Student: The target is a DUF222 domain-containing protein from Actinoplanes, and the binder is a 63-residue minibinder.

The target sequence is MLNATNQTAPTIAPAHAHLLAELARIRRVLDVLPLPDDTAAKAHQEISETEVALLEADPDRRRITGCLERLALALAASGALDHAGQALSAPLESLAGWLGDSGQSVRDLVGPR

The starting binder is SELDKLTPDELEMLRQLMAQFKRKGIKDPEKAAAIAERVVKHQLSDEKVEIIKRYIRKKLAAQ

In silico complex, binder last:
Amino acid sequence: MLNATNQTAPTIAPAHAHLLAELARIRRVLDVLPLPDDTAAKAHQEISETEVALLEADPDRRRITGCLERLALALAASGALDHAGQALSAPLESLAGWLGDSGQSVRDLVGPR
Amino acid sequence: SELDKLTPDELEMLRQLMAQFKRKGIKDPEKAAAIAERVVKHQLSDEKVEIIKRYIRKKLAAQ
């Protein structure tokens, strides 16, 4: 549960809470995965930007799509998806599911070898 | 070179796409161009998307 203690605390729809949980799963994998520093920094940046966008009163779906595409591309190109397997691909595919048709880009990047 | 129109971040996306095609063994220029378009079309202008697609086709056809 978000610890909302003021009048302006963000409102989280149940589907967005699930998405935030998937992003947290990715963060935990990244914390133990041996990644180049610039790849790790980029991945964390895109995760944080996605989280911020999901917490806005009117989330910008196109912005979120772009963040997830850049995240998936960075992880795919670095070999992180090969190394971590379903620990990264499963939460990314769940996020792609939320994107609907726009998520095909993410599925193309993270799908089976 | 058309690539001069791309920012450093956009050039990095292209490098990452090429690296991913190599990792997945994607050699078909048209398949790779289609994947690249889906990945970048929400972020880049149509002109830049076409620059990326032409580069990918040319690079993979030369293999």
């Amino acid at each position: 549960m978000l610890n909302a203690t003021n009048q302006t605390a963000p409102t989280i729809a149940p589907a967005h809470a699930h998405l935030l949980a998937e992003l947290a799963r990715i963060r935990r994998v990244l914390d133990v995965l041996p990644l180049p520093d610039d790849t790790a920094a980029k991945a964390h940046q895109e995760i944080s930007e996605t989280e911020v966008a999901l917490l806005e009163a009117d989330p910008d779906r196109r912005r979120i799509t772009g963040c997830l595409e850049r995240l998936a591309l960075a992880l795919a190109a670095s070999g992180a998806l090969d190394h971590a397997g379903q620990a990264l691909s499963a939460p990314l595919e769940s996020l792609a599911g939320w994107l609907g048709d726009s998520g095909q880009s993410v599925r193309d990047l993270v799908g089976p070898r | 070179s058309e690539l001069d129109k791309l920012t450093p971040d956009e050039l990095e996306m292209l490098r990452q796409l090429m690296a991913q095609f190599k990792r997945k063994g994607i050699k078909d220029p048209e398949k790779a161009a289609a994947i690249a378009e889906r990945v970048v079309k929400h972020q880049l202008s149509d002109e830049k998307v076409e620059i990326i697609k032409r580069y990918i086709r040319k690079k993979l056809a030369a293999q």

Where do they meet?

Tutor: On a mostly helical site, where the target's nonpolar L73, A76, A77 and L109 are accompanied by charged E69, R70, D82 and D108. The binder's first helix contributes M13, Q16, L17, Q20, R23 and K24, and its second contributes I35, R38, V39, H42 and Q43. All structures and binding effects discussed here are computed, not measured.

Student: What comes of M to G at position 13, in the binder's first helix?

Tutor: The variant ranks far worse, so the starting design remains the current lead. M13 rests against the target's L73, whereas with glycine no reliable binding arrangement emerges. Glycine removes the side chain and tends to loosen helices, and either effect could be responsible.

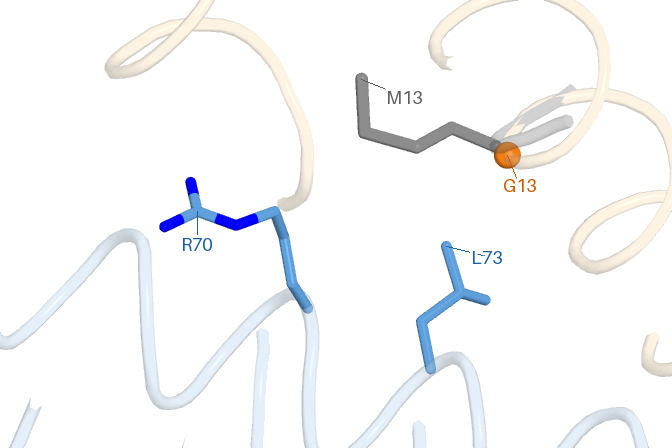
M to G at position 13, overlaid on the earlier pose, with the old side chain gray, the new residue orange and target R70 and L73 blue. Each close-up shows one of several predicted models, with close polar atoms joined by dashes; the description keeps to bonds found in a majority of the models.

Student: And Q to L at position 16, a turn along?

Tutor: It ranks better and becomes the current lead. Both side chains touch the target's L73 and A77, but leucine probably suits these nonpolar partners better than a polar amide does. The binder's Q20 also gains contact with A77.

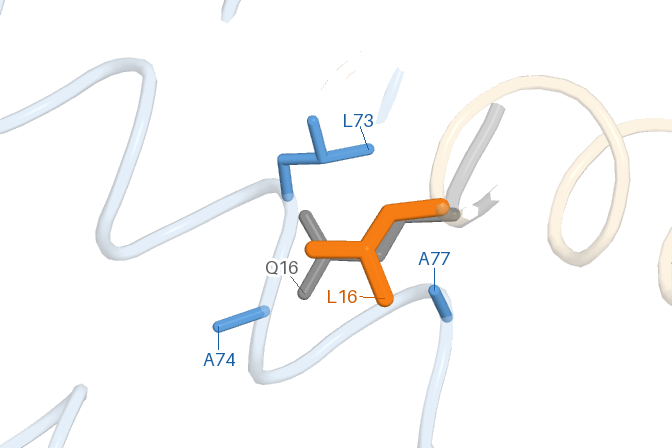
Q to L at position 16, beside target L73, A74 and A77.

Student: What about M to Q at position 13 together with K to E at position 31?

Tutor: The modelled interface improves, and both changes are carried forward. Q13 lies against the target's R70 and L73, as methionine does in the preceding lead. On the second helix, K31 grazes the target's R113, while E31 has no lasting contact. Removing a positive charge near arginine may help, but neither change can be credited separately.

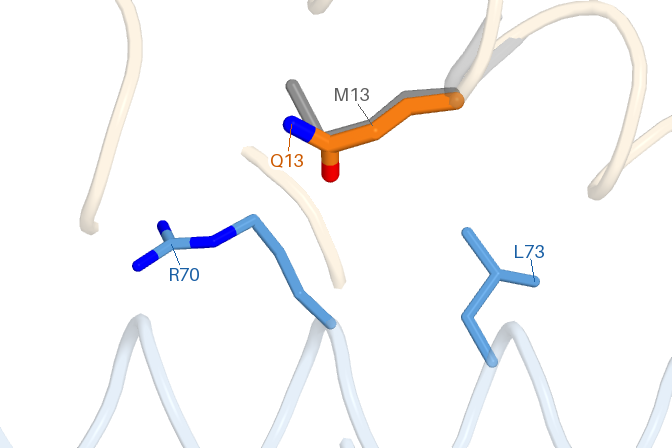
M to Q at position 13, with target R70 and L73.

Student: How does Q to R at position 13 fare?

Tutor: It is predicted to destabilize the complex greatly, so Q13 stays. Arginine still touches the target's R70 and L73, but brings its positive charge close to R70. That repulsion plausibly outweighs a new hydrogen bond from the binder's K24 to the target's D108 backbone.

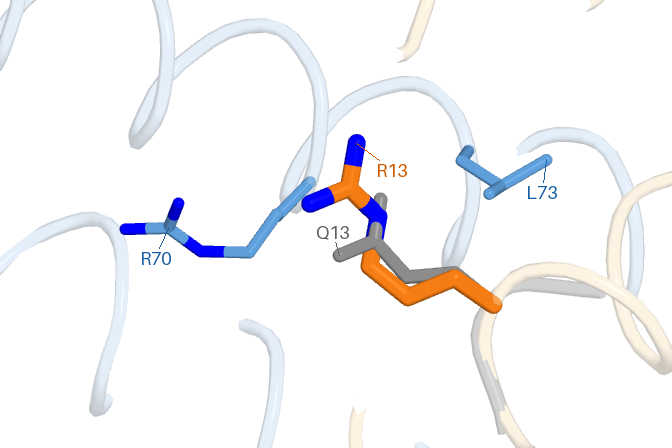
Q to R at position 13, near target R70 and L73.

Student: Suppose L to R at position 16 comes with Q to L at position 43, on the second helix?

Tutor: The pair ranks far worse and is dropped. In the current lead, L16 covers the target's L73 and A77, while Q43 touches G66 and R70 and hydrogen-bonds to E69 and R70. The variant cannot be placed on the target with confidence. Charge on a nonpolar patch and lost hydrogen bonding are both possible causes.

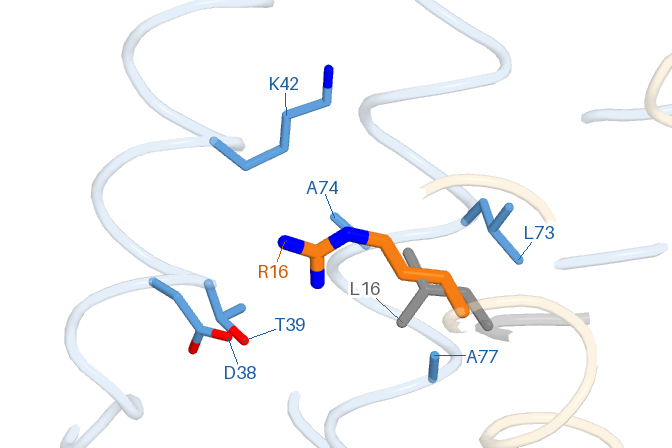
L to R at position 16, with target D38, T39, K42, L73, A74 and A77.

Student: What does H to R at position 42 do?

Tutor: The modelled interface deteriorates, and H42 is retained. This second-helix histidine sits against the target's T65 and S102, hydrogen-bonds to E69, and uses its own backbone to bond to R62. Arginine makes a salt bridge with E69 and both touches and hydrogen-bonds to S102, but loses T65 and R62. The compact ring's fit seems to matter more than the added charge pairing.

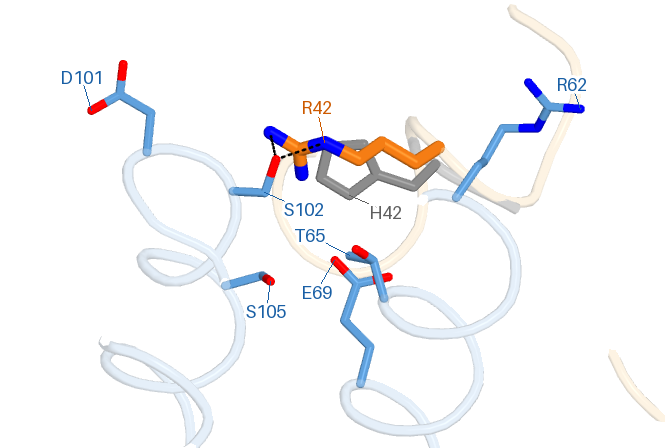
H to R at position 42, among target R62, T65, E69, D101, S102 and S105.

Student: Back on the first helix, what about Q to F at position 20?

Tutor: This change is predicted to stabilize the complex and joins the current lead. Glutamine touches the target's A76 and A77 and hydrogen-bonds to the L109 backbone. Phenylalanine keeps both alanine contacts and trades that bond for packing against L109, which probably suits this nonpolar surface. The binder's R23 also gains a hydrogen bond to the target's S78 backbone.

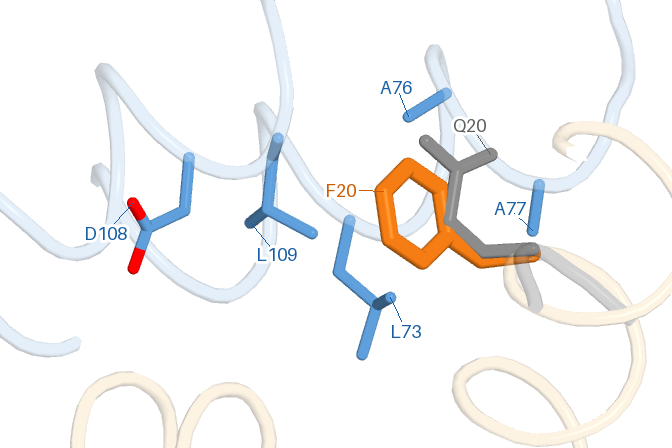
Q to F at position 20, with target L73, A76, A77, D108 and L109.

Student: And F to R at position 20?

Tutor: That ranks far worse, leaving F20 in place. Arginine keeps the contacts with the target's A76, A77 and L109 and adds hydrogen bonds to the backbones of D108 and L109, while the binder's K24 gains a salt bridge with target D82. The contacts alone do not explain the result, though partly burying a charge may be costly.

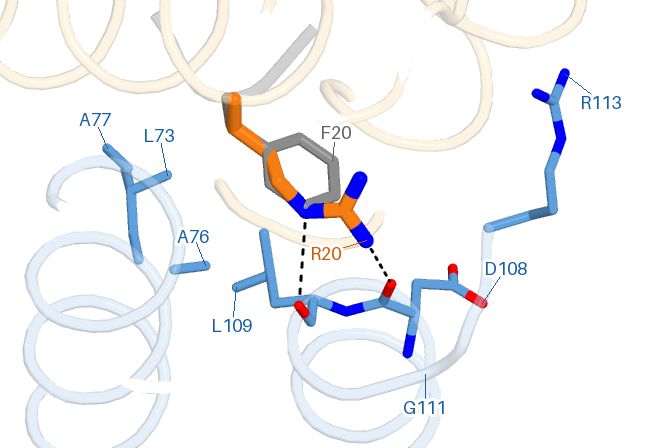
F to R at position 20, with target L73, A76, A77, D108, L109, G111 and R113.

Student: What happens with V to R at position 39, on the second helix?

Tutor: The modelled interface deteriorates sharply, so V39 stays. Valine nestles against the target's S105 and L109, and arginine leaves the binder without a dependable placement. A long, charged side chain probably fits poorly there.

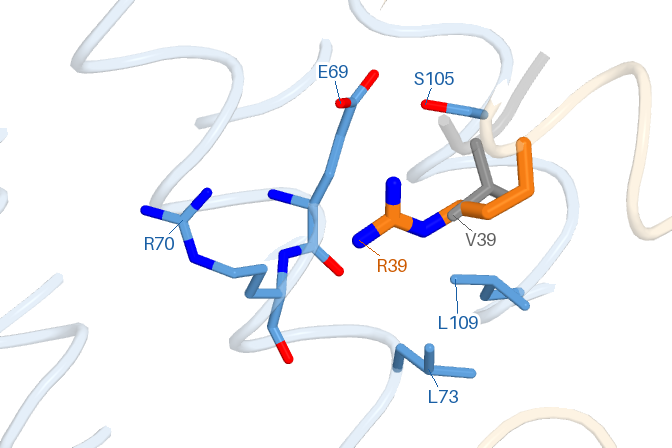
V to R at position 39, near target E69, R70, L73, S105 and L109.

Student: How about Q to W at position 13 plus V to L at position 39?

Tutor: Together they rank far worse, and neither is kept. Tryptophan retains glutamine's contacts with the target's R70 and L73, and leucine adds E69 to valine's S105 and L109. However, the binder's R38 loses target S105, and its H42 loses target T65 and S102. Extra bulk may displace the second helix, though either change could be at fault.

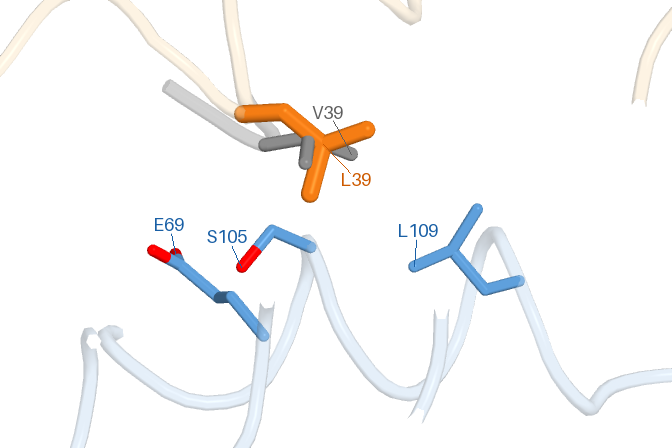
V to L at position 39, with target E69, S105 and L109.

Student: And V to K at position 39 alone?

Tutor: It is predicted to destabilize the complex severely, and the current lead stands. Valine's fit against the target's S105 and L109 gives way to an uncertain binding arrangement. As with arginine, length and charge both seem ill suited to this spot.

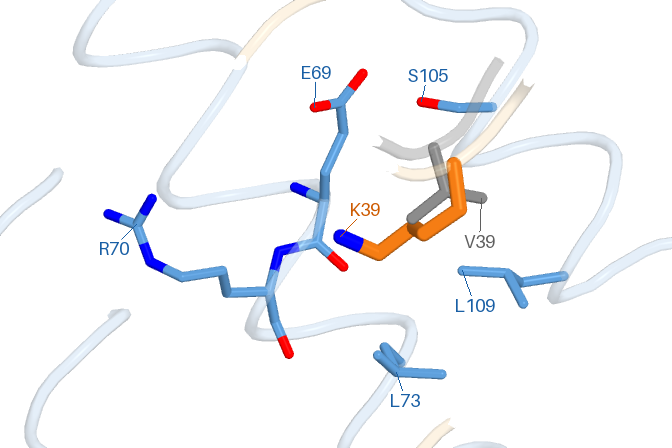
V to K at position 39, near target E69, R70, L73, S105 and L109.

Student: What follows from Q to F at position 13 with R to T at position 23?

Tutor: The modelled interface deteriorates greatly, so both are discarded. F13 still meets the target's R70 and L73. R23, on the first helix, hydrogen-bonds to the target's A77 and S78 backbones, touches G79 and forms a salt bridge with D82, but threonine keeps only the A77 bond. The binder's F20 gains target L73, and its K24 pairs with D82. Losing arginine's reach is a plausible cause, although F13 may contribute.

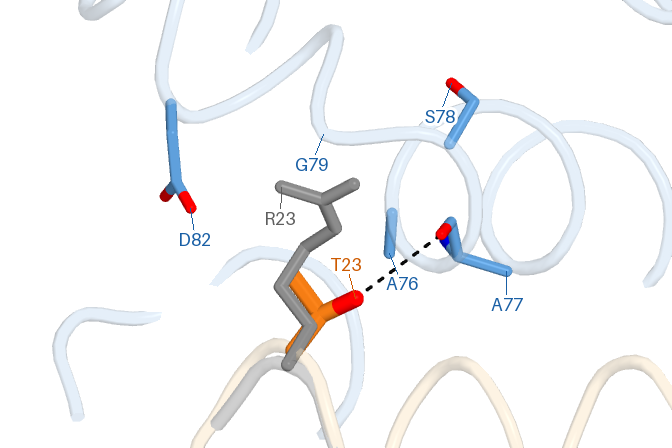
R to T at position 23, with target A76, A77, S78, G79 and D82.

Student: What about its neighbor, K to R at position 24?

Tutor: It ranks about the same, so K24 remains. Lysine only brushes the target's D82, L109 and G111, whereas arginine hydrogen-bonds to the backbones of L109 and G111. Meanwhile the binder's R23 loses its bond to target S78, so gain and loss may cancel.

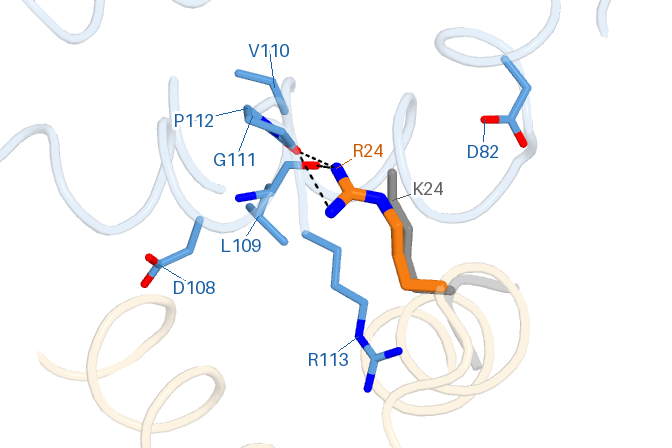
K to R at position 24, with target D82 and D108 through R113.

Student: How does F to T at position 20 compare?

Tutor: The ranking is essentially unchanged, and the current lead keeps F20. Threonine gives up packing against the target's A76, A77 and L109 but hydrogen-bonds to the A77 backbone. The binder's A19 and R23 gain contacts with target A77 and S78 respectively, and its K24 bonds to the L109 backbone. These may compensate, suggesting that an aromatic ring is not essential.

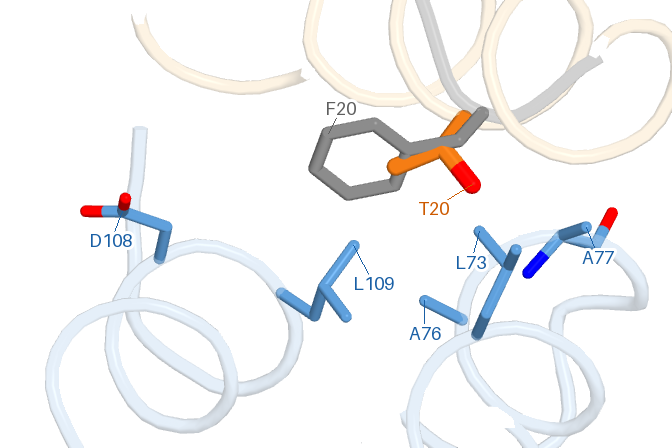
F to T at position 20, beside target L73, A76, A77, D108 and L109.

Student: What does Q to L at position 43 do by itself?

Tutor: It ranks far worse and is set aside. Glutamine's hydrogen bonds to the target's E69 and R70 disappear, and leucine hardly reaches G66 and R70. The binder's Q13 also loses target L73, and its H42 loses T65 and S102, although its K24 backbone gains a bond to target R113. The amide appears to anchor this region.

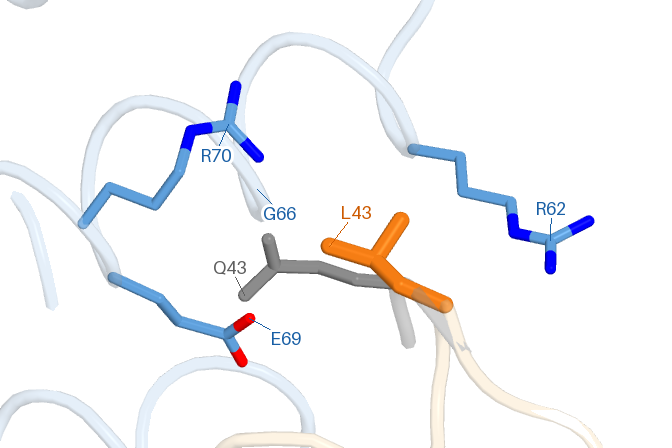
Q to L at position 43, with target R62, G66, E69 and R70.

Student: And Q to V at position 43?

Tutor: Valine is predicted to destabilize the complex, so Q43 stays. It too loses the hydrogen bonds and merely skims the target's G66 and R70, and the binder's Q13 again loses target L73. The penalty is smaller than with leucine, but both results suggest that these charged neighbors favor a polar partner.

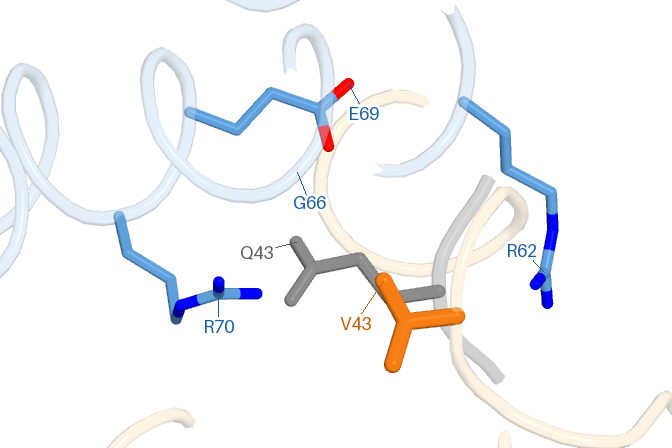
Q to V at position 43, with target R62, G66, E69 and R70.

Student: What about F to S at position 20 combined with K to P at position 24?

Tutor: The variant ranks far worse and is not adopted. Of phenylalanine's target partners, serine keeps only A76, while proline swaps lysine's faint contacts for a glancing one with R113. The binder's Q13 loses target R70 and L73, and its R23 loses the A77 bond and approaches the like-charged R113. New contacts from binder A19 to target A77 and binder R23 to target L81 do not make up for this. Proline may distort the first helix, but its effect cannot be separated from serine's.

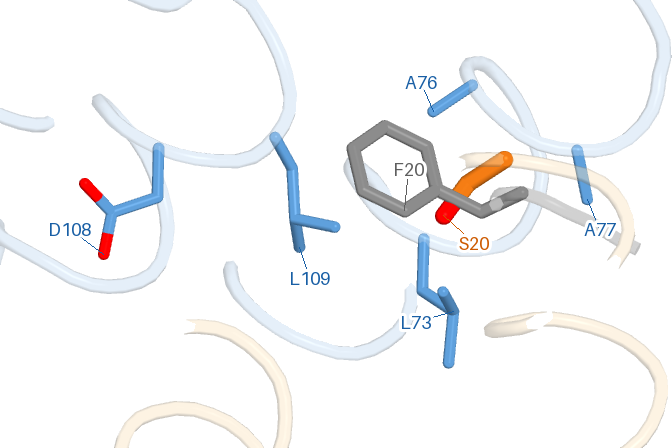
F to S at position 20, near target L73, A76, A77, D108 and L109.

Student: Which design is best overall?

Tutor: The one combining M to Q at position 13, Q to L at position 16, Q to F at position 20 and K to E at position 31. It ranks far better than the start, and its interface is predicted with confidence.

Its sequence is SELDKLTPDELEQLRLLMAFFKRKGIKDPEEAAAIAERVVKHQLSDEKVEIIKRYIRKKLAAQ

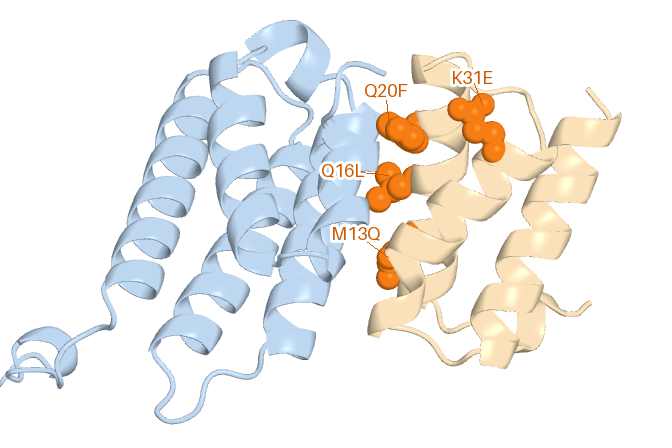
The final complex, with the target pale blue, the binder pale orange and side chains that differ from the start as orange spheres.

Student: So what does this target want from a binder?

Tutor: The predictions favor nonpolar packing flanked by polar anchors. The binder's L16, L17 and F20 cover the target's patch of L73, A76, A77 and L109, although threonine serves about equally at position 20. Compact V39 fits against target S105 and L109, and uncharged Q13 lies beside target R70.

Among the anchors, the predictions favor histidine at binder position 42 and glutamine at 43, both hydrogen-bonding to the target's E69. The binder's R23 and R38 form salt bridges with target D82 and D108 respectively, though no variant isolates either contribution.

They disfavor positive charge at binder positions 13, 20 and 39, glycine at 13, arginine at 42, and leucine or valine at 43. Arginine at 16, proline at 24 and extra nonpolar bulk at 13 or 39 also deserve caution, but that evidence comes only from paired changes.